# A nanobody against a BppU N-terminal domain-containing protein

The starting design is a nanobody (VHH) that sits on a surface of strands and loops on its target, a BppU N-terminal domain-containing protein from Nitrosospira. Structures and effects on binding alike come from a computer model of the interface, not from measurement.

Target sequence: MADFVAGDTASVLKVTCVDKSETPIDLTGCTANIRWKDEVGEVQTKAMTVLDAANGECTYQFGEDELFSPGMSFEVEVTDISGKKLSNVDLISVTVREQLG

Starting design: QVQLQESGGGLVQAGGSLRLSCAASGNTSSINIMGWYRQAPGKERELVAGIKRNGSINYADSVKGRFTISRDNAKNTVYLQMNSLKPEDTAVYYCAVYVSGRPTIGGEAHYWGQGTQVTVSS

A model of the two together, with the target as the first chain:
């Protein structure tokens, strides 16, 4: 569960994609997308950065006005190089909160 | 840095065959995926085939059974054998490389060749 501050443009969501044994999945060539419903109920879909593919790590840097209160829920979808959805992928989420400026 | 050099493109009649090669040079030790994309005029670039260092292979559905990708890890070279060519295979074919340890967004490859034209006449 991520702990975000509404209005913050410095927050980064980090997830690690793992198999059922919690072994990181190699994401080389994969696409990762994050989805959420915004304040008016519209689904937003944004590309994530595959930061460290060998270790299954993806990040998303939230932009201005993308974070809001109360809580938010996110979906992460990973597809392979050919566009097929990866099955049996579990996520280990880590929230990185940068210093407020 | 990685430099990619494609070869083997050209003009061929429908039903014919071509073999593309792409040699990687420069800092090649981190290369994981080597592969081929193609772009026909007015269309978006699309994956044709990719092959990982460990031998795992992906093909686009449109070429499955007709094209074969292979690689020689010692030479850092990827090959695309294209059989039973059709006019719709006409495109510029680009060699593409994914390296370990570099971020991606949107699944984009890290390095691209200049492209080689394949033209299949009816």
């Amino acid at each position: 569960m991520a702990d975000f501050v509404a209005g913050d443009t410095a927050s980064v969501l980090k997830v690690t994609c793992v198999d059922k044994s919690e072994t990181p999945i190699d994401l080389t060539g994969c696409t990762a997308n994050i989805r959420w419903k915004d304040e008016v109920g519209e689904v937003q879909t944004k590309a994530m950065t595959v930061l460290d593919a060998a270790n299954g790590e993806c990040t998303y840097q939230f932009g201005e006005d993308e974070l809001f209160s109360p809580g938010m829920s996110f979906e992460v979808e990973v597809t392979d190089i050919s566009g097929k959805k990866l099955s049996n992928v579990d996520l280990i989420s880590v929230t990185v909160r940068e210093q407020l400026g | 840095q990685v430099q990619l050099q494609e070869s083997g493109g050209g003009l061929v009649q429908a039903g014919g065959s071509l073999r593309l090669s792409c040699a990687a040079s420069g800092n090649t030790s981190s290369i994981n995926i080597m592969g081929w994309y193609r772009q026909a005029p007015g269309k978006e670039r699309e994956l044709v085939a990719g092959i990982k260092r460990n031998g795992s292979i992906n093909y686009a559905d449109s070429v499955k059974g007709r094209f074969t990708i292979s690689r020689d890890n010692a030479k850092n070279t990827v090959y695309l054998q294209m059989n039973s060519l059709k006019p719709e295979d006409t495109a510029v074919y680009y060699c593409a490389v994914y390296v370990s340890g570099r971020p991606t967004i949107g699944g984009e490859a890290h390095y691209w060749g200049q492209g080689t034209q394949v033209t299949v006449s009816s």

Numbering is sequential along each chain, with no antibody scheme. In the binder's CDR1, N32 hydrogen-bonds to target D26 and T28, while I33 lies against target T28 and I81. In CDR2, K52 forms a salt bridge with target D26, and N58 touches target I81. From the framework, L47 meets target I81 and S82, and K64 sits near the like charge of target K84.

In CDR3, Y98 covers target T28, G29 and I81. Binder P103 rests on target L51, binder T104 makes a backbone-to-backbone hydrogen bond with target V50, and binder I105 contacts target A47. Every edit is to the binder, and each mutant is compared with the incumbent, the best design so far.

## The target loops around T28 and I81

The first mutant combines K52→I and G107→E, and predicted binding is far weaker. The model cannot place it confidently, so any explanation rests on the old contacts. Isoleucine cannot form a salt bridge with target D26, and glutamate adds bulk and charge where glycine only brushes target G29, C30 and T31. Either edit could be responsible.

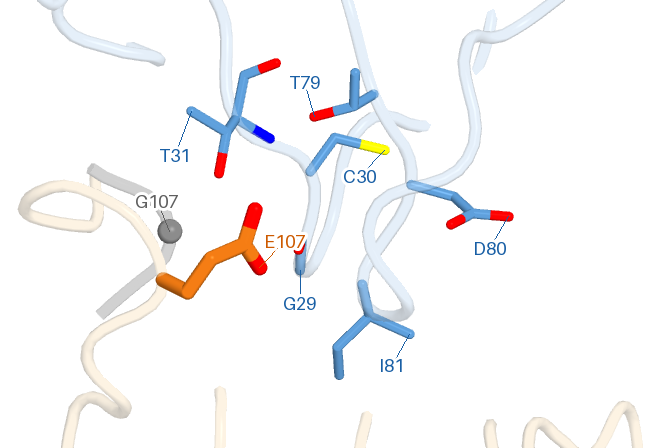
G107→E is laid onto the earlier design's pose, with the old side chain gray, the new one orange, and target residues including G29, C30 and T31 blue. Throughout, dashed lines are the polar contacts of just the one model drawn; a bond that most other predictions lack is treated as absent in the text.

With I33→S and K52→A, predicted affinity falls steeply. No reliable arrangement of the complex emerges. Serine offers little nonpolar surface to target T28 and I81, and alanine has no charge to pair with target D26, but the effects of these losses cannot be separated.

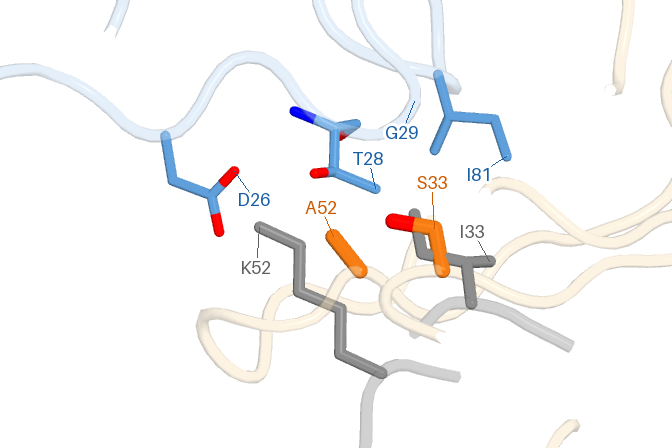
I33→S and K52→A are shown with target D26, T28, G29 and I81.

Pairing N32→L with I33→F leaves predicted binding about the same, and the starting design remains the incumbent. Binder L32 loses the hydrogen bonds to target D26 and T28, and only grazes the latter. Binder F33 still meets target T28 and I81, while binder L47 loses touch with target S82. Perhaps those hydrogen bonds matter little, or perhaps the larger ring compensates.

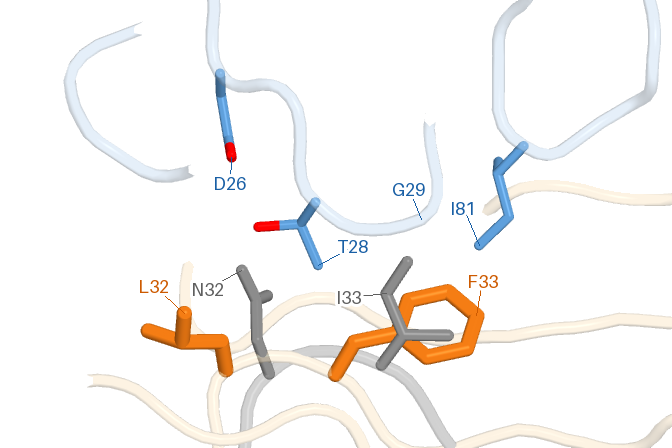
N32→L and I33→F appear beside target D26, T28, G29 and I81.

Y98→N makes the nanobody much less likely to bind, by the model. Its position on the target becomes uncertain, and here a single edit accounts for the loss. A broad ring plausibly suits this spot because target G29 has no side chain, leaving room between target T28 and I81 that a short, polar asparagine would fill poorly.

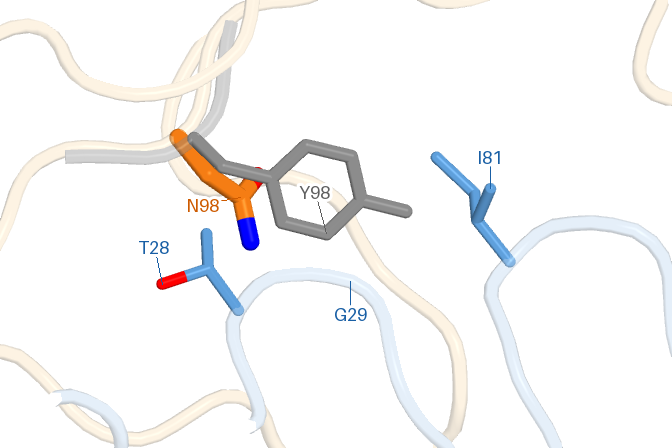
Y98→N is overlaid on the earlier pose with target T28, G29 and I81.

## The strand at target L51 and the loop contacts

The mutant carrying I33→L and P103→I comes out far behind in the prediction. It yields no dependable contacts. Leucine keeps the nonpolar character facing target T28 and I81, whereas isoleucine removes the rigid proline ring resting on target L51. A change in CDR3 shape is a reasonable suspect, though the pair does not isolate it.

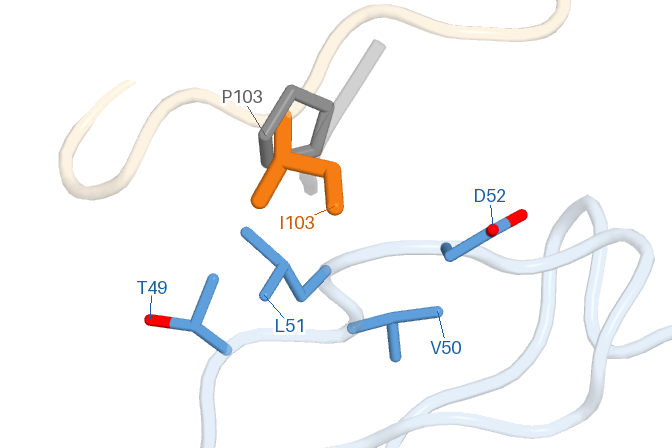
P103→I is set on the earlier pose near target T49, V50, L51 and D52.

Under T104→V and I105→P, predicted binding weakens greatly. The model finds no convincing fit. Valine could in principle keep the hydrogen bond to target V50, since that bond uses the backbone. Proline, however, restricts backbone angles and lacks an amide hydrogen, so it may distort the stretch facing target A47.

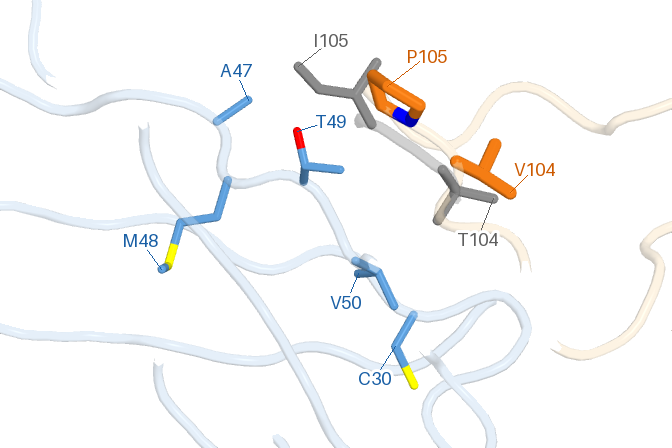
T104→V and I105→P are superposed on the earlier pose by target A47, M48, T49 and V50.

Next come N32→Y and T104→G, and predicted affinity falls a long way. The binding geometry is unresolved. Tyrosine may be too large for the place beside target D26 and T28, or glycine may loosen the backbone that pairs with target V50.

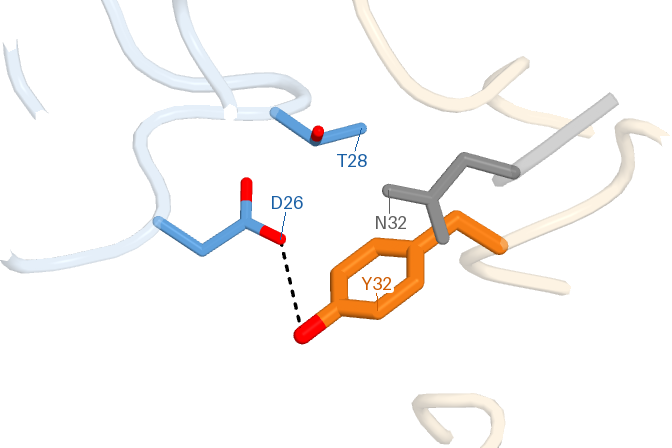
N32→Y is shown with target D26 and T28.

With N32→Q and N58→K, predicted binding is stronger, and both edits pass into the new incumbent. Binder K58 keeps the contact with target I81 and adds a salt bridge to target D80. Lysine suits such a site, offering a hydrocarbon stem to the nonpolar residue and a positive tip to its acidic neighbour.

Meanwhile, binder Q32 merely skims target T28, without the old hydrogen bonds, and binder K52 loses its bridge to target D26. The new charge pair is the likeliest source of the gain, although neither edit is tested alone.

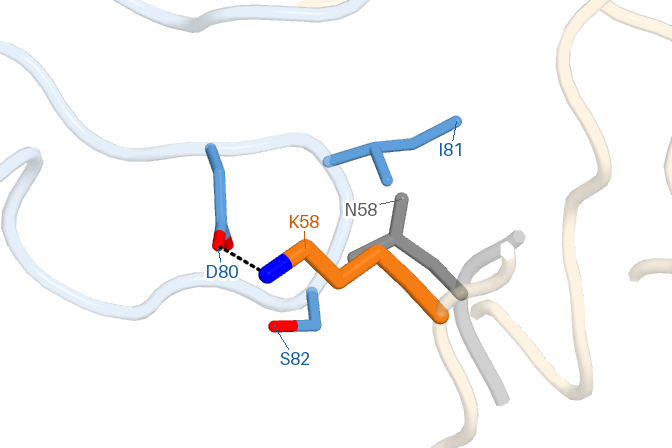
N58→K appears with target D80, I81 and S82.

## The CDR3 face

P103→G together with G106→H puts the mutant far behind the incumbent in the prediction. The model no longer settles on a placement. Glycine removes the ring against target L51 and frees the backbone, while histidine adds bulk where binder G106 lightly touches target T31, A47 and M48. Either could disturb the loop.

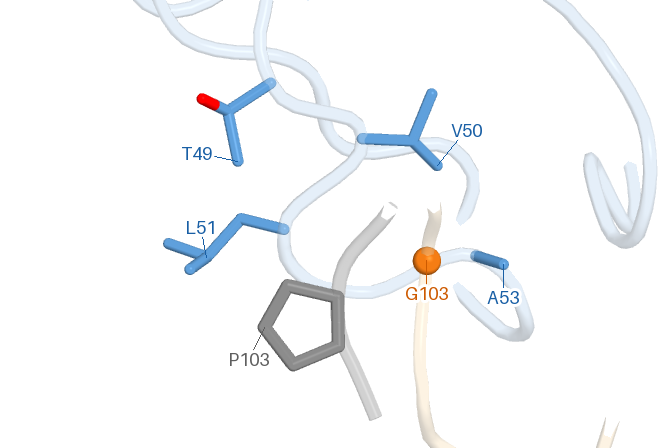
P103→G is laid onto the earlier pose beside target T49, V50, L51 and A53.

A mutant with I105→T and G106→Y is, by the model, far less likely to bind. Its new contacts are too uncertain to read. Threonine presents a smaller, more polar surface to target A47, and tyrosine may not fit where glycine passes target T31 and M48.

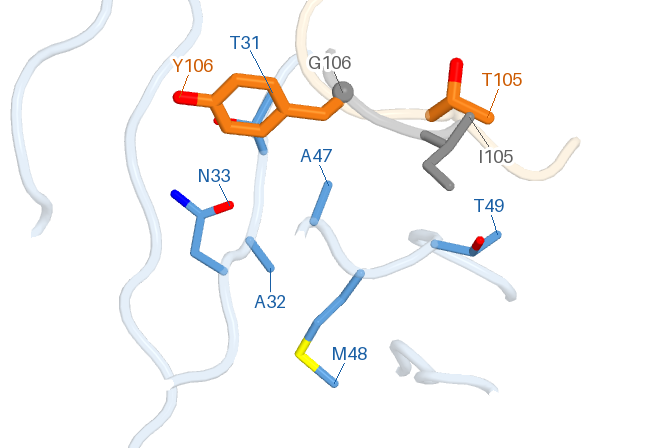
I105→T and G106→Y are shown with target residues including T31, A47 and M48.

For Y98→W, predicted affinity falls, so tyrosine stays. Tryptophan covers the same target residues, T28, G29 and I81, and binder G106 even gains a backbone hydrogen bond to target T31. The contacts do not explain the decline. It is milder than the one seen with asparagine, suggesting that an aromatic ring preserves part of what tyrosine provides.

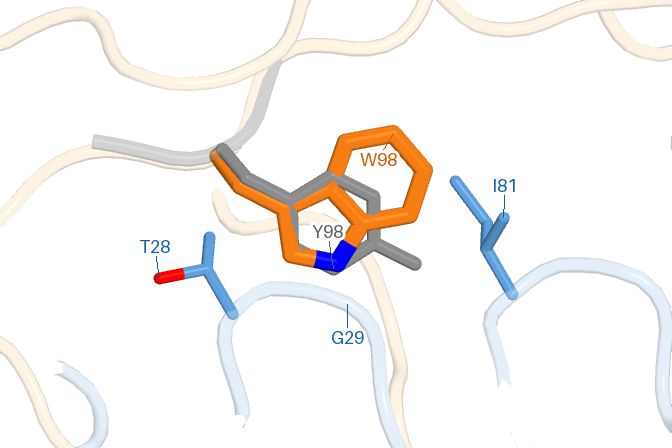
Y98→W is drawn with target T28, G29 and I81.

Combining I105→L and G107→L gives much weaker predicted binding. No trustworthy complex results. The first edit moves a branch point in the side chain facing target A47, and the second adds a sizeable side chain where glycine just reaches target C30 and T31. Added nonpolar surface seems to be no substitute for shape here.

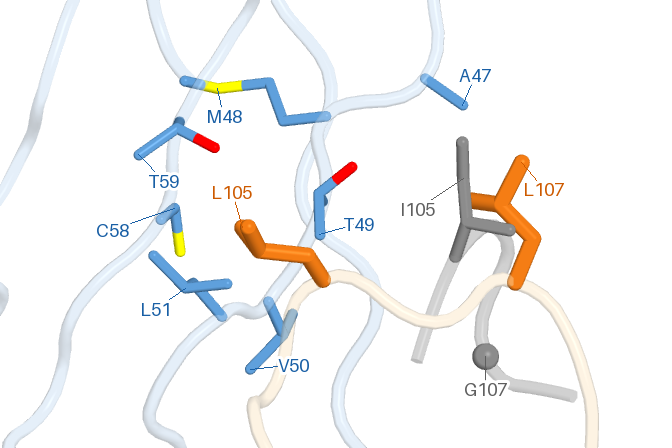
I105→L and G107→L are overlaid on the earlier pose near target A47, M48, T49, V50 and L51.

After Y98→Q and P103→R, predicted affinity falls sharply. The nanobody's orientation is left in doubt. Both edits exchange a ring for a flexible polar chain, which probably serves target T28, G29 and I81 poorly at one site and target L51 at the other. The share of each is unknown.

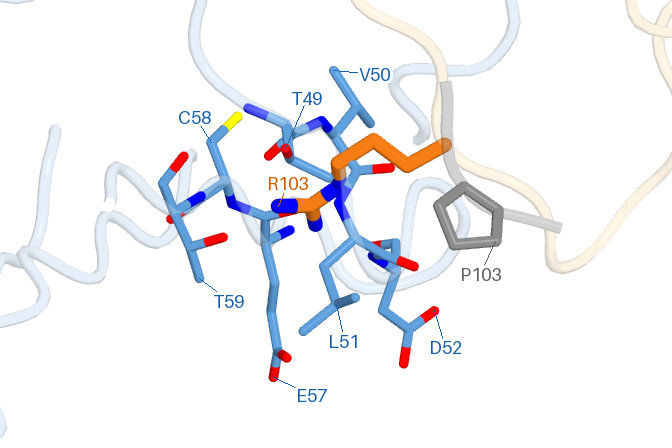
P103→R is placed on the earlier pose among target residues including V50, L51, D52 and E57.

## Around target I81 and V50

I33→L on its own comes out ahead in the prediction, and joins Q32 and K58 in the incumbent. Leucine touches target T28 and I81 just as isoleucine does. The differences lie elsewhere: binder K52 regains its salt bridge with target D26, and binder G107 gains a backbone hydrogen bond to target T31. The altered branching may let the whole nanobody seat better. This also points to P103→I as the trouble in the earlier pairing, though that mutant has a different background.

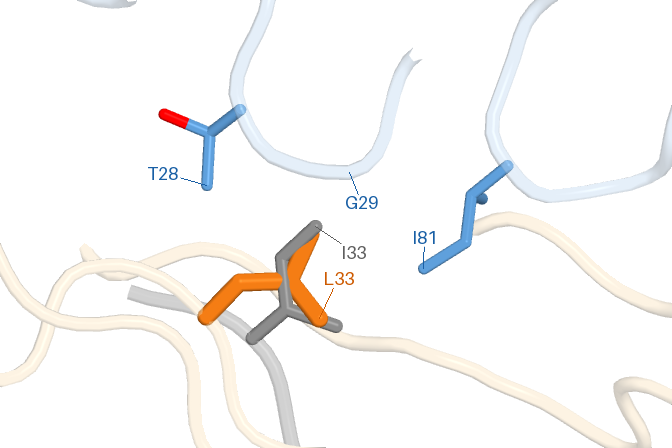
I33→L is shown with target T28, G29 and I81.

I105→P on its own leaves predicted binding far weaker. In the incumbent, the isoleucine lies against target A47 and M48, whereas the mutant cannot be positioned with confidence. Proline probably both reduces that contact and bends the chain next to the hydrogen bond with target V50.

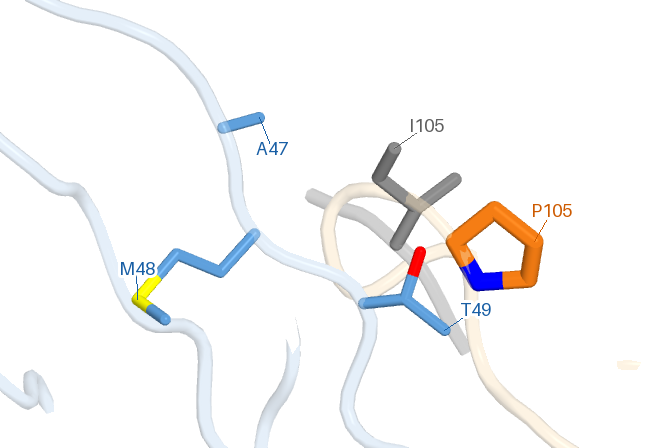
I105→P appears beside target A47, M48 and T49.

With Y59→N, predicted affinity is essentially unchanged, and the edit is not carried forward. The tyrosine only grazes target S82, and asparagine makes no lasting contact with the target. Unlike its neighbour K58, this binder residue seems to contribute little.

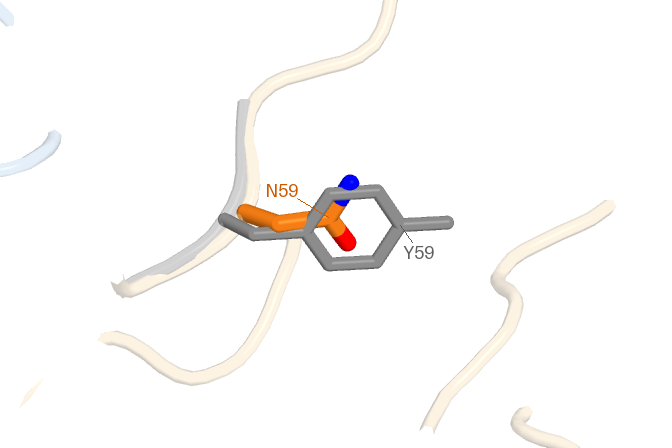
Y59→N is shown with no target residue close enough to be drawn.

The P103→F mutant is much less likely to bind, by the model. It has no well-defined bound position. Phenylalanine is nonpolar and should suit target L51 chemically, so proline's compactness or its grip on the backbone is probably what matters. That reading also fits the mutants bearing isoleucine, glycine and arginine here.

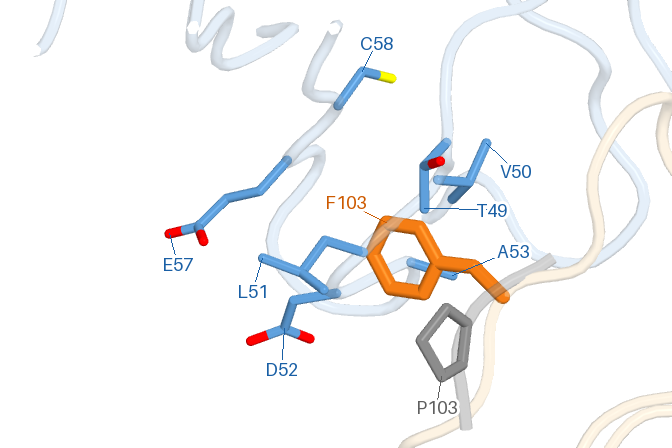
P103→F is superposed on the earlier pose near target T49, V50, L51, D52 and A53.

For T104→Y, predicted binding is weaker, and threonine stays. Tyrosine keeps the backbone bond to target V50, lies against target C30 and V50, and hydrogen-bonds to the backbone of target L27, G29 and C30. Binder I105 also gains a contact with target T49. Yet binder Y98 loses its contact with target I81. Accommodating the new ring may shift a more valuable interaction, a reminder that added contacts need not improve a design.

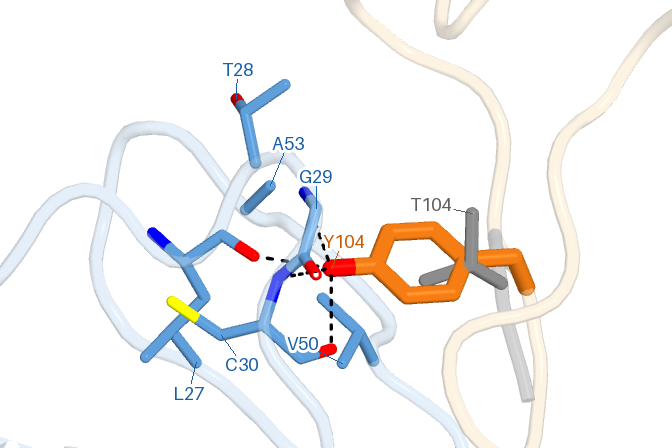
T104→Y is drawn with target L27, T28, G29, C30, V50 and A53.

## The whole interface

The best design overall carries N32→Q, I33→L and N58→K. Its predicted binding is far stronger than that of the starting design, though the modelled interface is only moderately confident.

Final design: QVQLQESGGGLVQAGGSLRLSCAASGNTSSIQLMGWYRQAPGKERELVAGIKRNGSIKYADSVKGRFTISRDNAKNTVYLQMNSLKPEDTAVYYCAVYVSGRPTIGGEAHYWGQGTQVTVSS

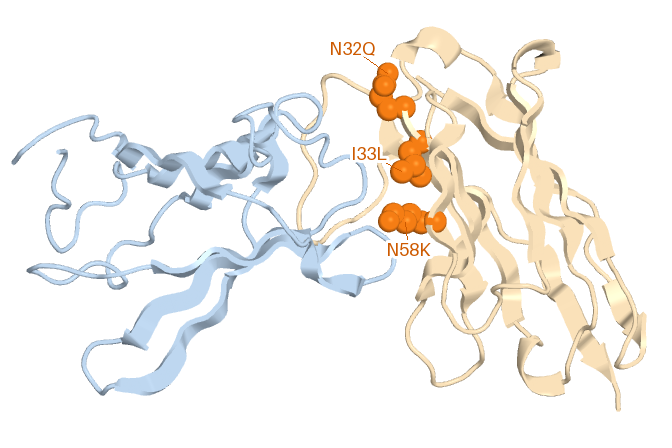
The whole final complex is shown with the target pale blue, the binder pale orange, and side chains that differ from the start as orange spheres.

## What this target wants from a binder

The predictions favor a well-fitted nonpolar cluster around target T28, G29 and I81, supplied by binder L33, L47, Y98 and the stem of K58. Leucine is preferred to isoleucine at binder position 33, and tyrosine to tryptophan or a polar amide at 98.

Around that cluster, the favored design has complementary charges: binder K52 with target D26, binder K58 with target D80, and binder D61 with target K84. The two lysine positions are only ever edited alongside others, so their individual worth is inferred. Binder D61 is untested, as is binder K64, which still sits near the like charge of target K84. Binder position 59 appears tolerant, and position 32 can do without its original hydrogen bonds.

Along target A47 to L51, the predictions favor CDR3 as it began: rigid P103 on target L51, modest T104 pairing its backbone with target V50, nonpolar I105 on target A47 and M48, and glycines at 106 and 107 near target T31. They argue against replacing binder P103, putting proline at 105 or tyrosine at 104, and, on the less direct evidence of paired edits, giving either glycine a bulky side chain.